Substitutions in a nanobody directed at a bacterial cyclase

The target is a bacterial cyclase, or possibly one domain of it: MATAIIEHWLEDYDRWLKVYTEHGPARVAAGMAGATVNQDVNDPNHAYVIKKDADLAAFKAFMDNPELKELMQAAGVKDIRVHIIGEGSVHDG

The starting binder is a nanobody (VHH) of 122 residues: QVQLAESGGGLVQAGGSLRLSCAASGRTFSIDEMGWFRQAPGKERDFVAGIRVKDGGAYYADSVKGRFTITRDNYKNTLYLQMDSLKPEDTAVYYCKGMVGLGSDWTWSSVWGQGTLVTVSS

In silico complex, binder last:
């Protein structure tokens, strides 16, 4: 289990969010439900999709689907950065 | 590291045809997918057509499906857009885009050409 963070740079956040929301059933079917969408406070077209407790094999299968890149192109995604990190721990706060 | 250059734009009457070209140079092996986008005056840049470099799978926006054909010459690293049955609403600056892999899985960035103007008169 890991935390996956997917940075998106977008032509238009609202257009992308509509497509992202419509793709929700595919995320549920792939075991990728429950991600949060977080906009950068200074750039509304820079969004972070954060999935905690990701099964890495399921994440890989979901991200490797060639139809996902097609959907991202059609939704106006410009750039993608992916970070796979360990689960967090709390220290002094 | 990747440069894209469009050509083939111009003025055409409605119902006519144009073929756009996009020559890719530089680190072209890193291009995973390519596409065409367009921006009409006062509007956002919209997706037109895309193609997967690996297997040649093409996909289209609903507004152009059946009228436009995207192809790629792997040997020349050149992307094409054949535009048939052109309409005045197809008037836009057309941009070539490459999705460039950045060395880690699923991470990529867009590289854009400078655009070529297509004007469709009625």
């Amino acid at each position: 289990m890991a935390t996956a963070i997917i940075e998106h740079w977008l032509e238009d956040y609202d257009r992308w969010l509509k497509v992202y929301t419509e793709h929700g059933p595919a995320r549920v079917a792939a075991g990728m439900a429950g991600a949060t969408v977080n906009q950068d406070v200074n750039d509304p077209n820079h969004a972070y999709v954060i999935k905690k407790d990701a099964d890495l094999a399921a994440f890989k299968a979901f991200m490797d689907n060639p139809e996902l890149k097609e959907l991202m192109q059609a939704a106006g995604v410009k750039d993608i950065r992916v970070h796979i990190i360990g689960e967090g721990s709390v220290h002094d706060g | 590291q990747v440069q894209l250059a469009e050509s083939g734009g111009g003025l055409v009457q409605a119902g006519g045809s144009l073929r756009l070209s996009c020559a890719a140079s530089g680190r072209t092996f890193s291009i995973d997918e390519m596409g065409w986008f367009r921006q009409a005056p006062g509007k956002e840049r919209d997706f037109v057509a895309g193609i997967r470099v690996k297997d040649g799978g093409a996909y289209y926006a609903d507004s152009v499906k059946g009228r436009f054909t995207i192809t790629r010459d792997n040997y020349k690293n050149t992307l094409y857009l054949q535009m048939d049955s052109l309409k005045p609403e197809d008037t836009a600056v057309y941009y070539c885009k490459g999705m460039v892999g950045l060395g880690s899985d699923w991470t990529w960035s867009s590289v854009w050409g400078q655009g070529t103007l297509v004007t469709v008169s009625s």

Residues are numbered sequentially along each chain, not by an antibody convention. All structures and binding effects described here are predicted by computation, not measured.

The site on the target has a helical part and a strand part. The helices present nonpolar Phe59, Met63 and Met72 among polar residues such as Asp64, Lys69, Glu70 and Gln73. The strand runs from Lys78 to Val82 and offers backbone groups for hydrogen bonding. Target Glu11, Asp12 and Arg15 add a charged patch.

The binder's CDR3 lies along the strand and reaches the helices, which CDR1 and CDR2 also contact. Its framework meets the charged patch and target Gln73 and Ala74. Each variant is made from, and compared with, the best design so far, called the reference. At first this is the starting binder.

1. Changing Ser110 to Ala in CDR3 is predicted to weaken binding. In the reference, this residue's backbone hydrogen-bonds to target Lys78 and Asp79, and its hydroxyl also bonds to the Lys78 backbone. Alanine keeps the main-chain pairing but has no hydroxyl, which probably accounts for some of the cost. Elsewhere, a bond from the binder's Met34 backbone to target Gln73 appears, while binder Lys97 loses its bond to Gln73 and binder Leu102 leaves target Arg81.

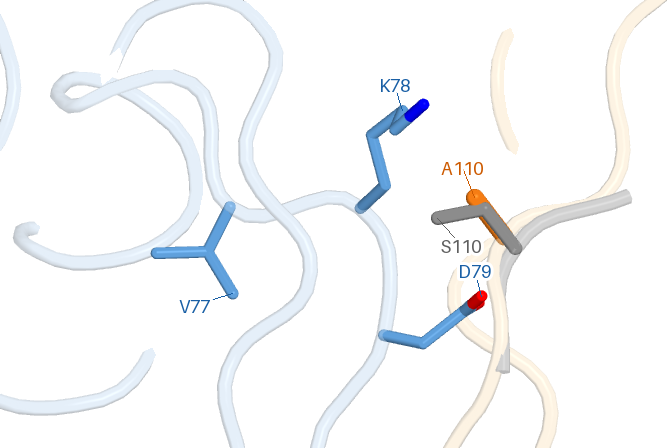
Ser110 to Ala, with the old side chain in gray, the new one in orange, and target Val77, Lys78 and Asp79 in blue. Each close-up shows one of several predicted models, with close polar atoms joined by dashes; the description keeps to bonds found in a majority of the models.

2. Asp105 to Pro, also in CDR3, leaves the score about the same. Either residue only grazes target Val82, so the loop seems able to give up a charge and accept a rigid ring here. New hydrogen bonds from binder Met34 to target Gln73 and from binder Ser109 to target Arg81 bring no evident benefit. The substitution is not kept.

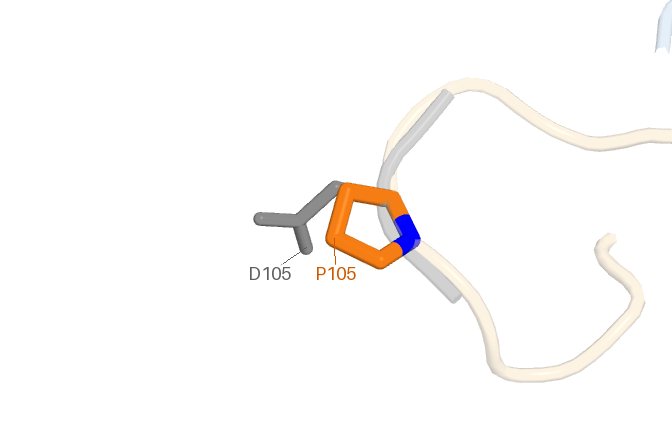
Asp105 to Pro, with no target residue near enough to be drawn.

3. This variant combines Gly50 to Arg and Tyr59 to Asn in CDR2 with Leu102 to Phe in CDR3, and it is far inferior by the score. In the reference, Gly50 brushes target Gln73, Tyr59 lies against target Glu70 and hydrogen-bonds to Gln73, and Leu102 rests on target Arg81. The variant cannot be placed reliably, so its contacts are unknown. Arginine may crowd the space that glycine leaves open, and asparagine may lack tyrosine's reach, but the effects cannot be separated.

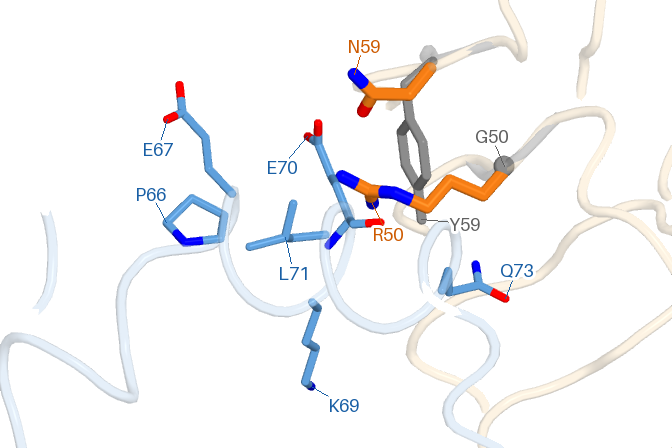
Tyr59 to Asn and Gly50 to Arg, laid onto the reference pose near target Pro66, Lys69, Glu70 and Gln73.

4. Tyr59 to Leu, Met99 to Phe and Ser109 to Asp together are predicted to destabilize the complex greatly. No dependable structure results, leaving only the old contacts as a guide. Leucine cannot make the tyrosine's bond to target Gln73. In CDR3, phenylalanine puts a rigid ring where methionine fits against target Lys69 and Gln73, and aspartate puts a negative charge where serine bonds to the negative target Asp79. Any of these could be costly.

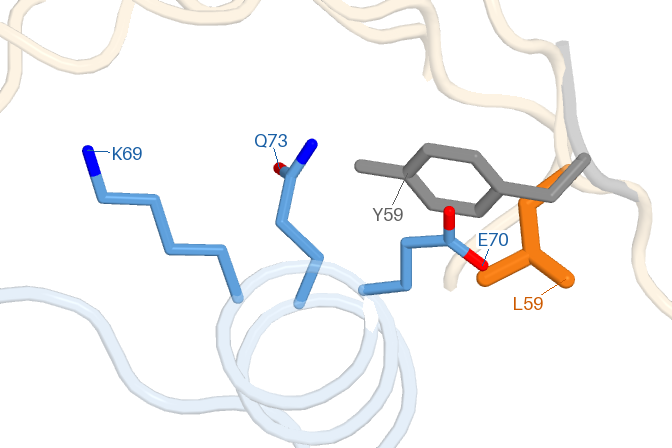
Tyr59 to Leu, superimposed on the reference pose with target Lys69, Glu70 and Gln73.

5. With Asp32 to Val in CDR1, and Asp105 to Leu and Trp106 to Phe in CDR3, predicted binding is much weaker. The variant's placement is uncertain, but valine cannot retain the salt bridge from Asp32 to target Lys69. Trp106 normally nestles among target Phe59, Lys60, Met63 and Val82 and donates a hydrogen bond to Asp64, whereas phenylalanine is smaller and has no donor. These losses seem likelier causes than the change at the lightly engaged position 105, although none is isolated.

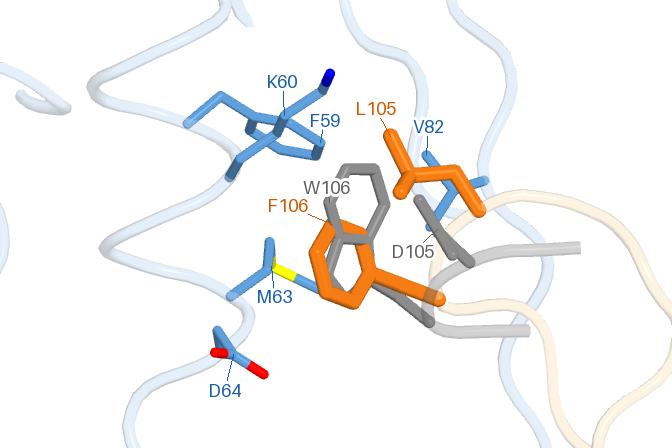
Trp106 to Phe and Asp105 to Leu, with target Phe59, Lys60, Met63, Asp64 and Val82.

6. Tyr59 to Phe, made alone, is predicted to weaken binding sharply. The ring that lies against target Glu70 is still available, and only the hydroxyl that bonds to target Gln73 is removed, yet the binder no longer has a well-defined position on the target. So small a chemical change suggests that this hydrogen bond helps to hold CDR2 against the helix.

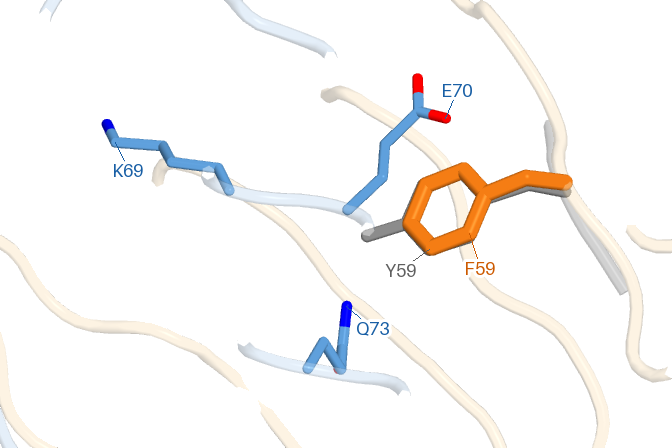
Tyr59 to Phe beside target Lys69, Glu70 and Gln73.

7. The CDR3 variant Ser109 to Ala is inferior by the score. Serine hydrogen-bonds to target Asp79, whereas alanine makes only glancing contact with Lys78 and Asp79. Binder Leu102 also loses its contact with target Arg81. A small hydroxyl is a good partner for a carboxylate, and its removal is the simplest explanation.

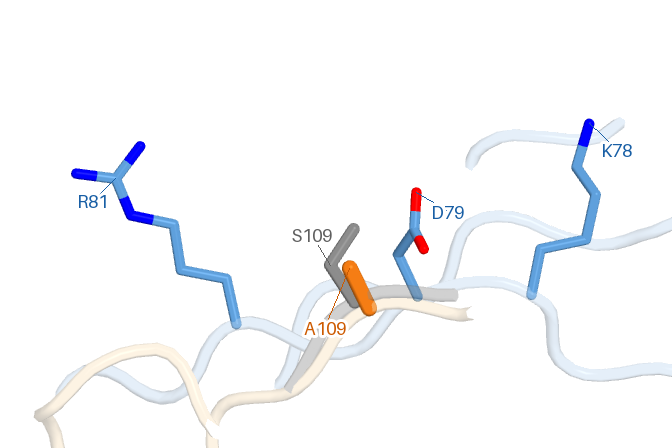
Ser109 to Ala beside target Lys78, Asp79 and Arg81.

8. A large destabilization of the complex is predicted for Met99 to His. Methionine lies against target Lys69 and Gln73, whose side chains have hydrocarbon stems beneath their polar tips. A flexible nonpolar chain can adapt to that surface, and a rigid, polar imidazole probably does so less well. There is no trustworthy structure of the variant against which to check this.

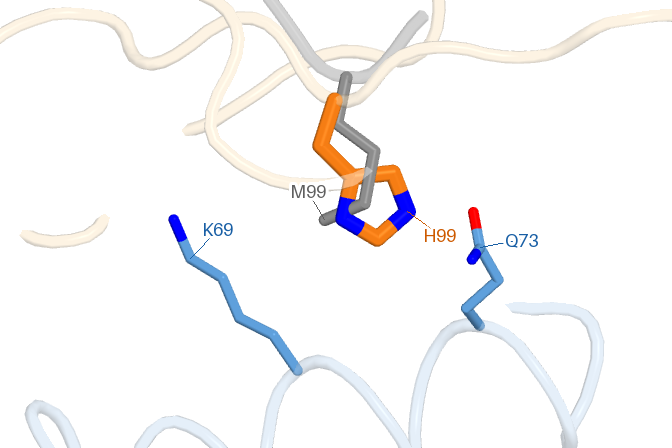
Met99 to His with target Lys69 and Gln73.

9. Gly35 to Ala, Tyr59 to Gly and Thr107 to Ser, one substitution in each CDR, give a variant that is far inferior by the score. Position 35 still just grazes target Gln73, and position 107 keeps its contacts with target Arg81 and Val82, but Gly59 has no lasting contact. In the binder's framework, Arg45 and Asp46 lose their salt bridges to target Glu11 and Arg15, and Phe47 leaves Gln73, although binder Glu33 gains a bond to that glutamine. Given variant 6, the missing tyrosine is the leading suspect.

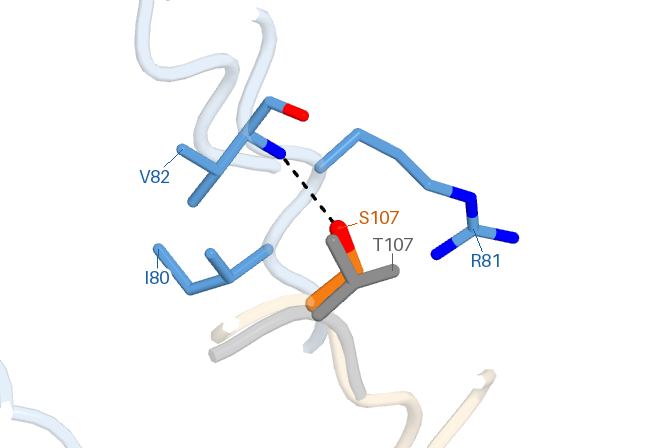
Thr107 to Ser with target Ile80, Arg81 and Val82.

10. Leu102 to Tyr is predicted to destabilize the complex. Leucine rests against target Arg81, while tyrosine finds no consistent partner. Aromatic rings often stack well on arginine, but only when the backbone presents them at a suitable angle, which this part of CDR3 apparently does not.

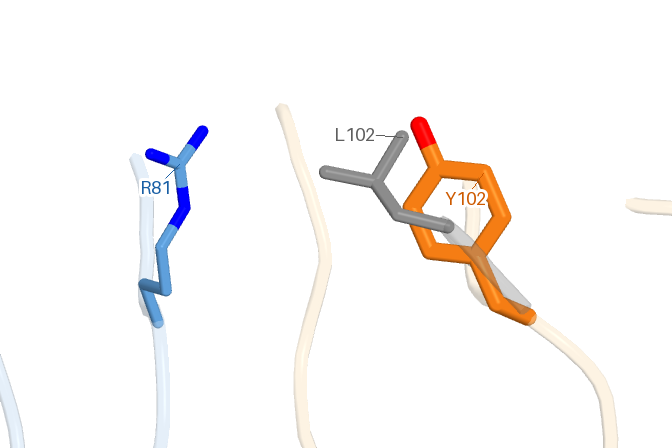
Leu102 to Tyr near target Arg81.

11. Changing Tyr59 to Met is predicted to weaken binding greatly, and no reliable bound arrangement emerges. Methionine could offer some nonpolar surface to target Glu70, but it cannot reproduce the hydroxyl's bond to target Gln73. Together with the phenylalanine result, this suggests that hydrophobic bulk alone is insufficient here.

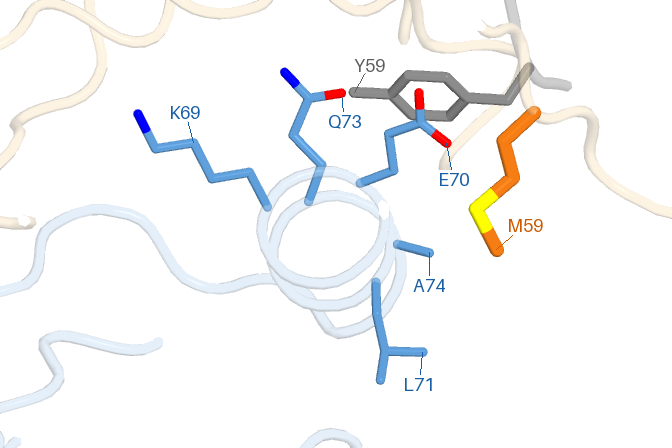
Tyr59 to Met with target Lys69, Glu70, Leu71, Gln73 and Ala74.

12. Thr107 to Trp is far inferior to the reference by the score. Threonine sits against target Arg81 and hydrogen-bonds to the backbone of target Val82. The variant's contacts cannot be assigned with confidence, but a bulky indole probably fits poorly so close to the strand, and it lacks the short hydroxyl suited to that bond.

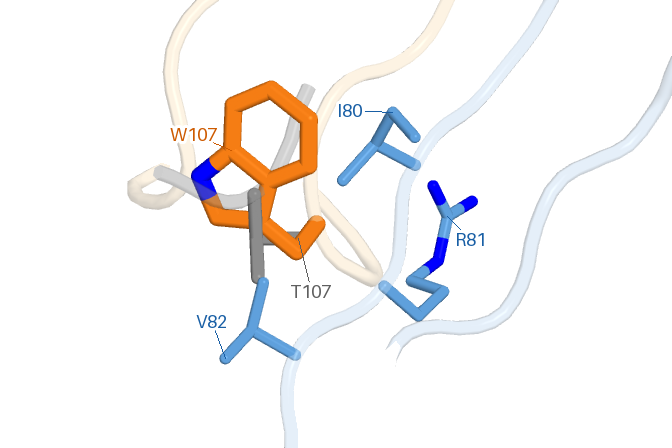
Thr107 to Trp, laid onto the reference pose beside target Ile80, Arg81 and Val82.

13. Gly50 to Asn and Arg52 to His in CDR2, joined by Trp108 to Phe in CDR3, are predicted to destabilize the complex severely. In the reference, Arg52 touches target Pro66 and forms a salt bridge with Glu70. Trp108 spans target Met72 and Val77 through Ile80, while its backbone bonds to Ile80 and Arg81. The variant has no settled placement. A shorter, mostly neutral histidine, a smaller ring at 108 or crowding at 50 could each contribute.

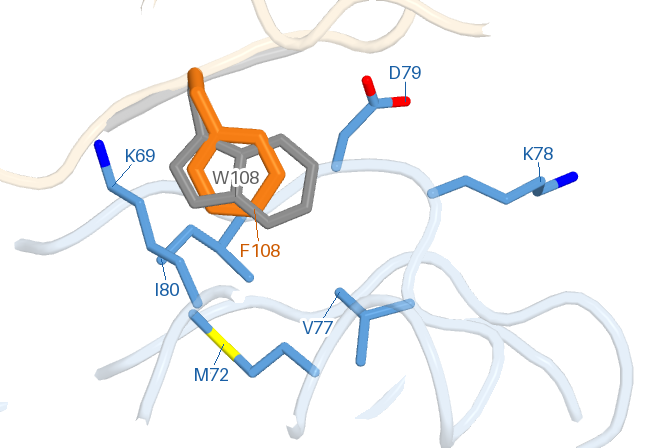
Trp108 to Phe among target Lys69, Met72 and Val77 through Ile80.

14. Three consecutive substitutions, Thr107 to Lys, Trp108 to Tyr and Ser109 to Asp, lead to much weaker predicted binding. They alter the segment that pairs with the target strand, and the resulting geometry is uncertain. On the old geometry, lysine would approach the positive target Arg81, aspartate would approach the negative target Asp79, and tyrosine would cover less surface than tryptophan. Their separate costs are unknown.

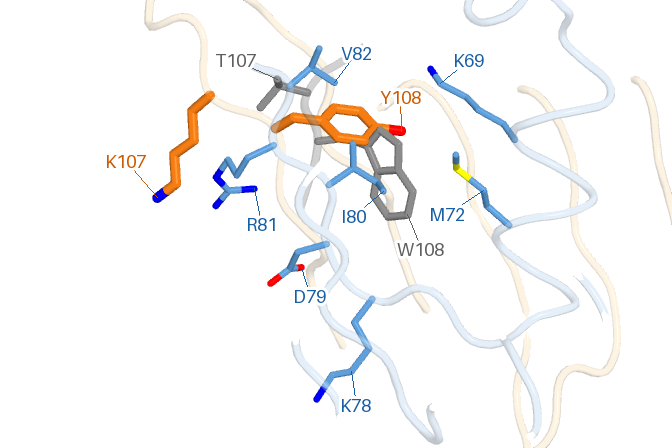
Trp108 to Tyr and Thr107 to Lys, overlaid on the reference pose with target Lys69, Met72 and Lys78 through Val82.

15. Ser110 to Thr is predicted to destabilize the complex substantially. Threonine keeps all of serine's contacts with target Lys78 and Asp79, so the local contacts do not explain the result. Farther away, binder Arg45 loses its salt bridge to target Glu11, and binder Lys97 its bond to target Gln73. The added methyl group may shift how the whole nanobody sits.

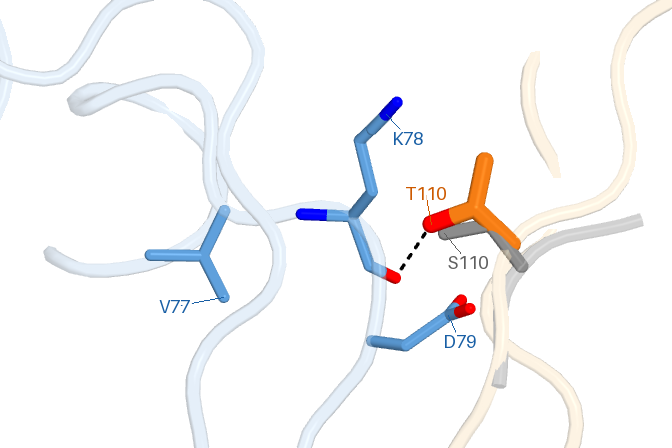
Ser110 to Thr beside target Val77, Lys78 and Asp79.

16. Thr107 to Ser, now on its own, is predicted to strengthen binding. Serine preserves both the contact with target Arg81 and the bond to the Val82 backbone, so the contacts show no reason for the gain. Perhaps an unbranched side chain settles more easily against the strand. The same substitution was present in variant 9, which shows how a combination can hide a useful change. This variant becomes the reference, and Ser107 is carried forward.

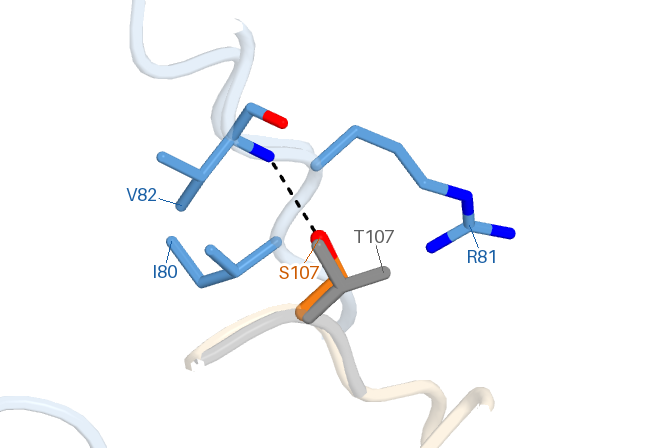
Thr107 to Ser against target Ile80, Arg81 and Val82.

17. Against the new reference, Asp32 to Trp, Trp106 to Phe and Trp108 to Arg are together far inferior by the score. No credible placement is found. The substitutions remove the acidic partner of target Lys69 and the donor to target Asp64, and they put a charge where an indole covers target Met72, Val77 and Ile80. All are plausible liabilities, but none can be singled out.

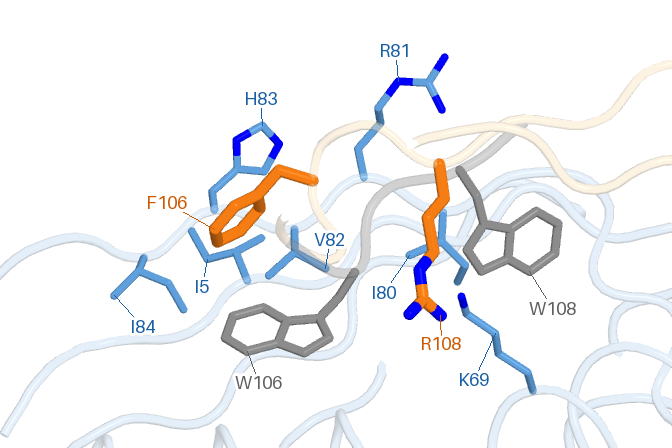
Trp108 to Arg and Trp106 to Phe, laid onto the reference pose near target Ile5, Lys69 and Ile80 through Ile84.

18. The combination of Tyr59 to Phe, Leu102 to Ile and Ser109 to Glu is predicted to weaken binding greatly. Phe59 stays against target Glu70 but makes no bond to Gln73, and Ile102 retains contact with target Arg81. Glu109 forms a salt bridge with Arg81, yet lies against the like-charged target Asp79 without serine's hydrogen bond. At target Gln73, binder Glu33 gains a bond and binder Phe37 loses contact. The new interactions apparently fail to offset the loss of the hydroxyls, in keeping with variants 6 and 7.

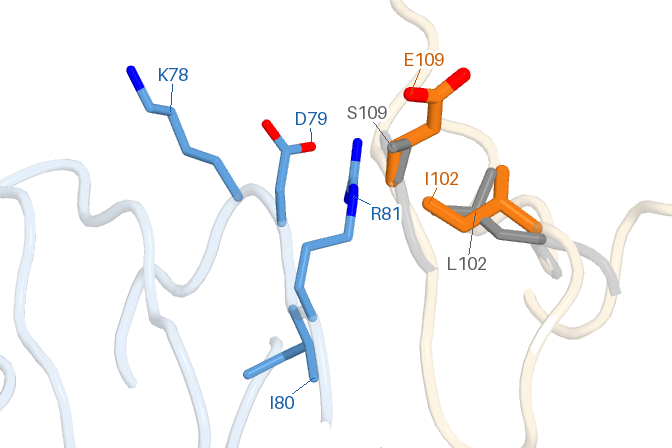
Ser109 to Glu and Leu102 to Ile with target Lys78, Asp79, Ile80 and Arg81.

19. Gly101 to Asp, Gly103 to Pro and Asp105 to Pro, all in CDR3, are predicted to stabilize the complex. Gly101 has no stable partner, whereas Asp101 forms a salt bridge with target Lys69. Position 103 remains out of steady contact and position 105 still skims target Val82, so any benefit from the prolines may come from stiffening the loop. The backbone bond from binder Met34 to target Gln73 also appears, as it does without a net gain in variants 1 and 2. The salt bridge is an attractive explanation, but no variant isolates it. All three substitutions are kept.

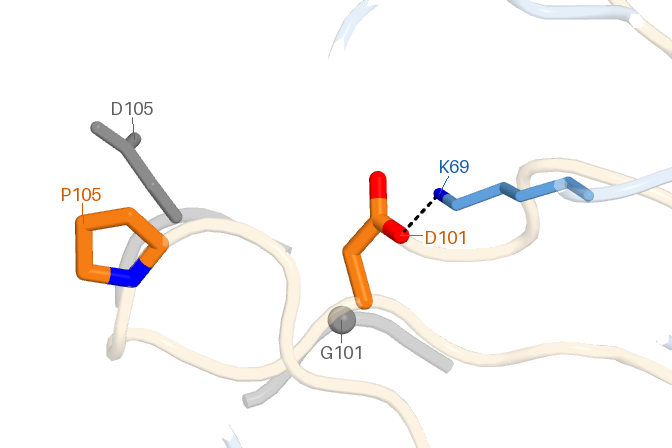
Gly101 to Asp and Asp105 to Pro, with target Lys69.

The best design is variant 19, which carries Gly101 to Asp, Gly103 to Pro, Asp105 to Pro and Thr107 to Ser. It is far superior to the starting binder by the score, and its interface is predicted with confidence.

Its sequence is: QVQLAESGGGLVQAGGSLRLSCAASGRTFSIDEMGWFRQAPGKERDFVAGIRVKDGGAYYADSVKGRFTITRDNYKNTLYLQMDSLKPEDTAVYYCKGMVDLPSPWSWSSVWGQGTLVTVSS

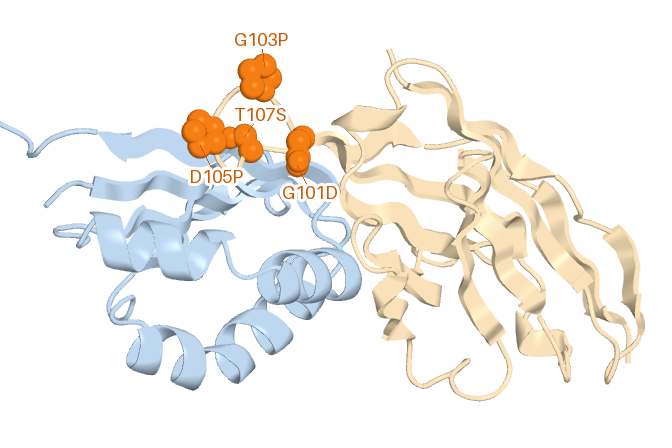
The whole final complex, with the target in pale blue, the binder in pale orange and the side chains that differ from the start as orange spheres.

Against this target, the predictions favor a CDR3 that pairs with the Lys78 to Val82 strand using large aromatic and small hydroxyl side chains. Binder Trp106 and Trp108 provide the broadest packing, although they are replaced only in combinations. Serine is the preferred residue among those tried at binder positions 107, 109 and 110, where it bonds to the strand's backbone or side chains. Leucine at 102 suits target Arg81 better than tyrosine does.

On the helical side, the predictions favor binder Tyr59, with its hydroxyl directed at target Gln73, and a flexible nonpolar Met99. Charges in the best design are largely complementary: binder Asp32 and Asp101 meet target Lys69, binder Arg52 meets target Glu70, and framework Arg45 and Asp46 meet target Glu11 and Arg15. Proline is accommodated at binder positions 103 and 105, which have little target contact. The changes to avoid are removing the hydroxyl at 59, 109 or 110, adding bulk at 107 or 110, and placing histidine at 99. Evidence from combined substitutions also argues, less firmly, against an acid at 109, a larger residue at 50 or the loss of either interface tryptophan.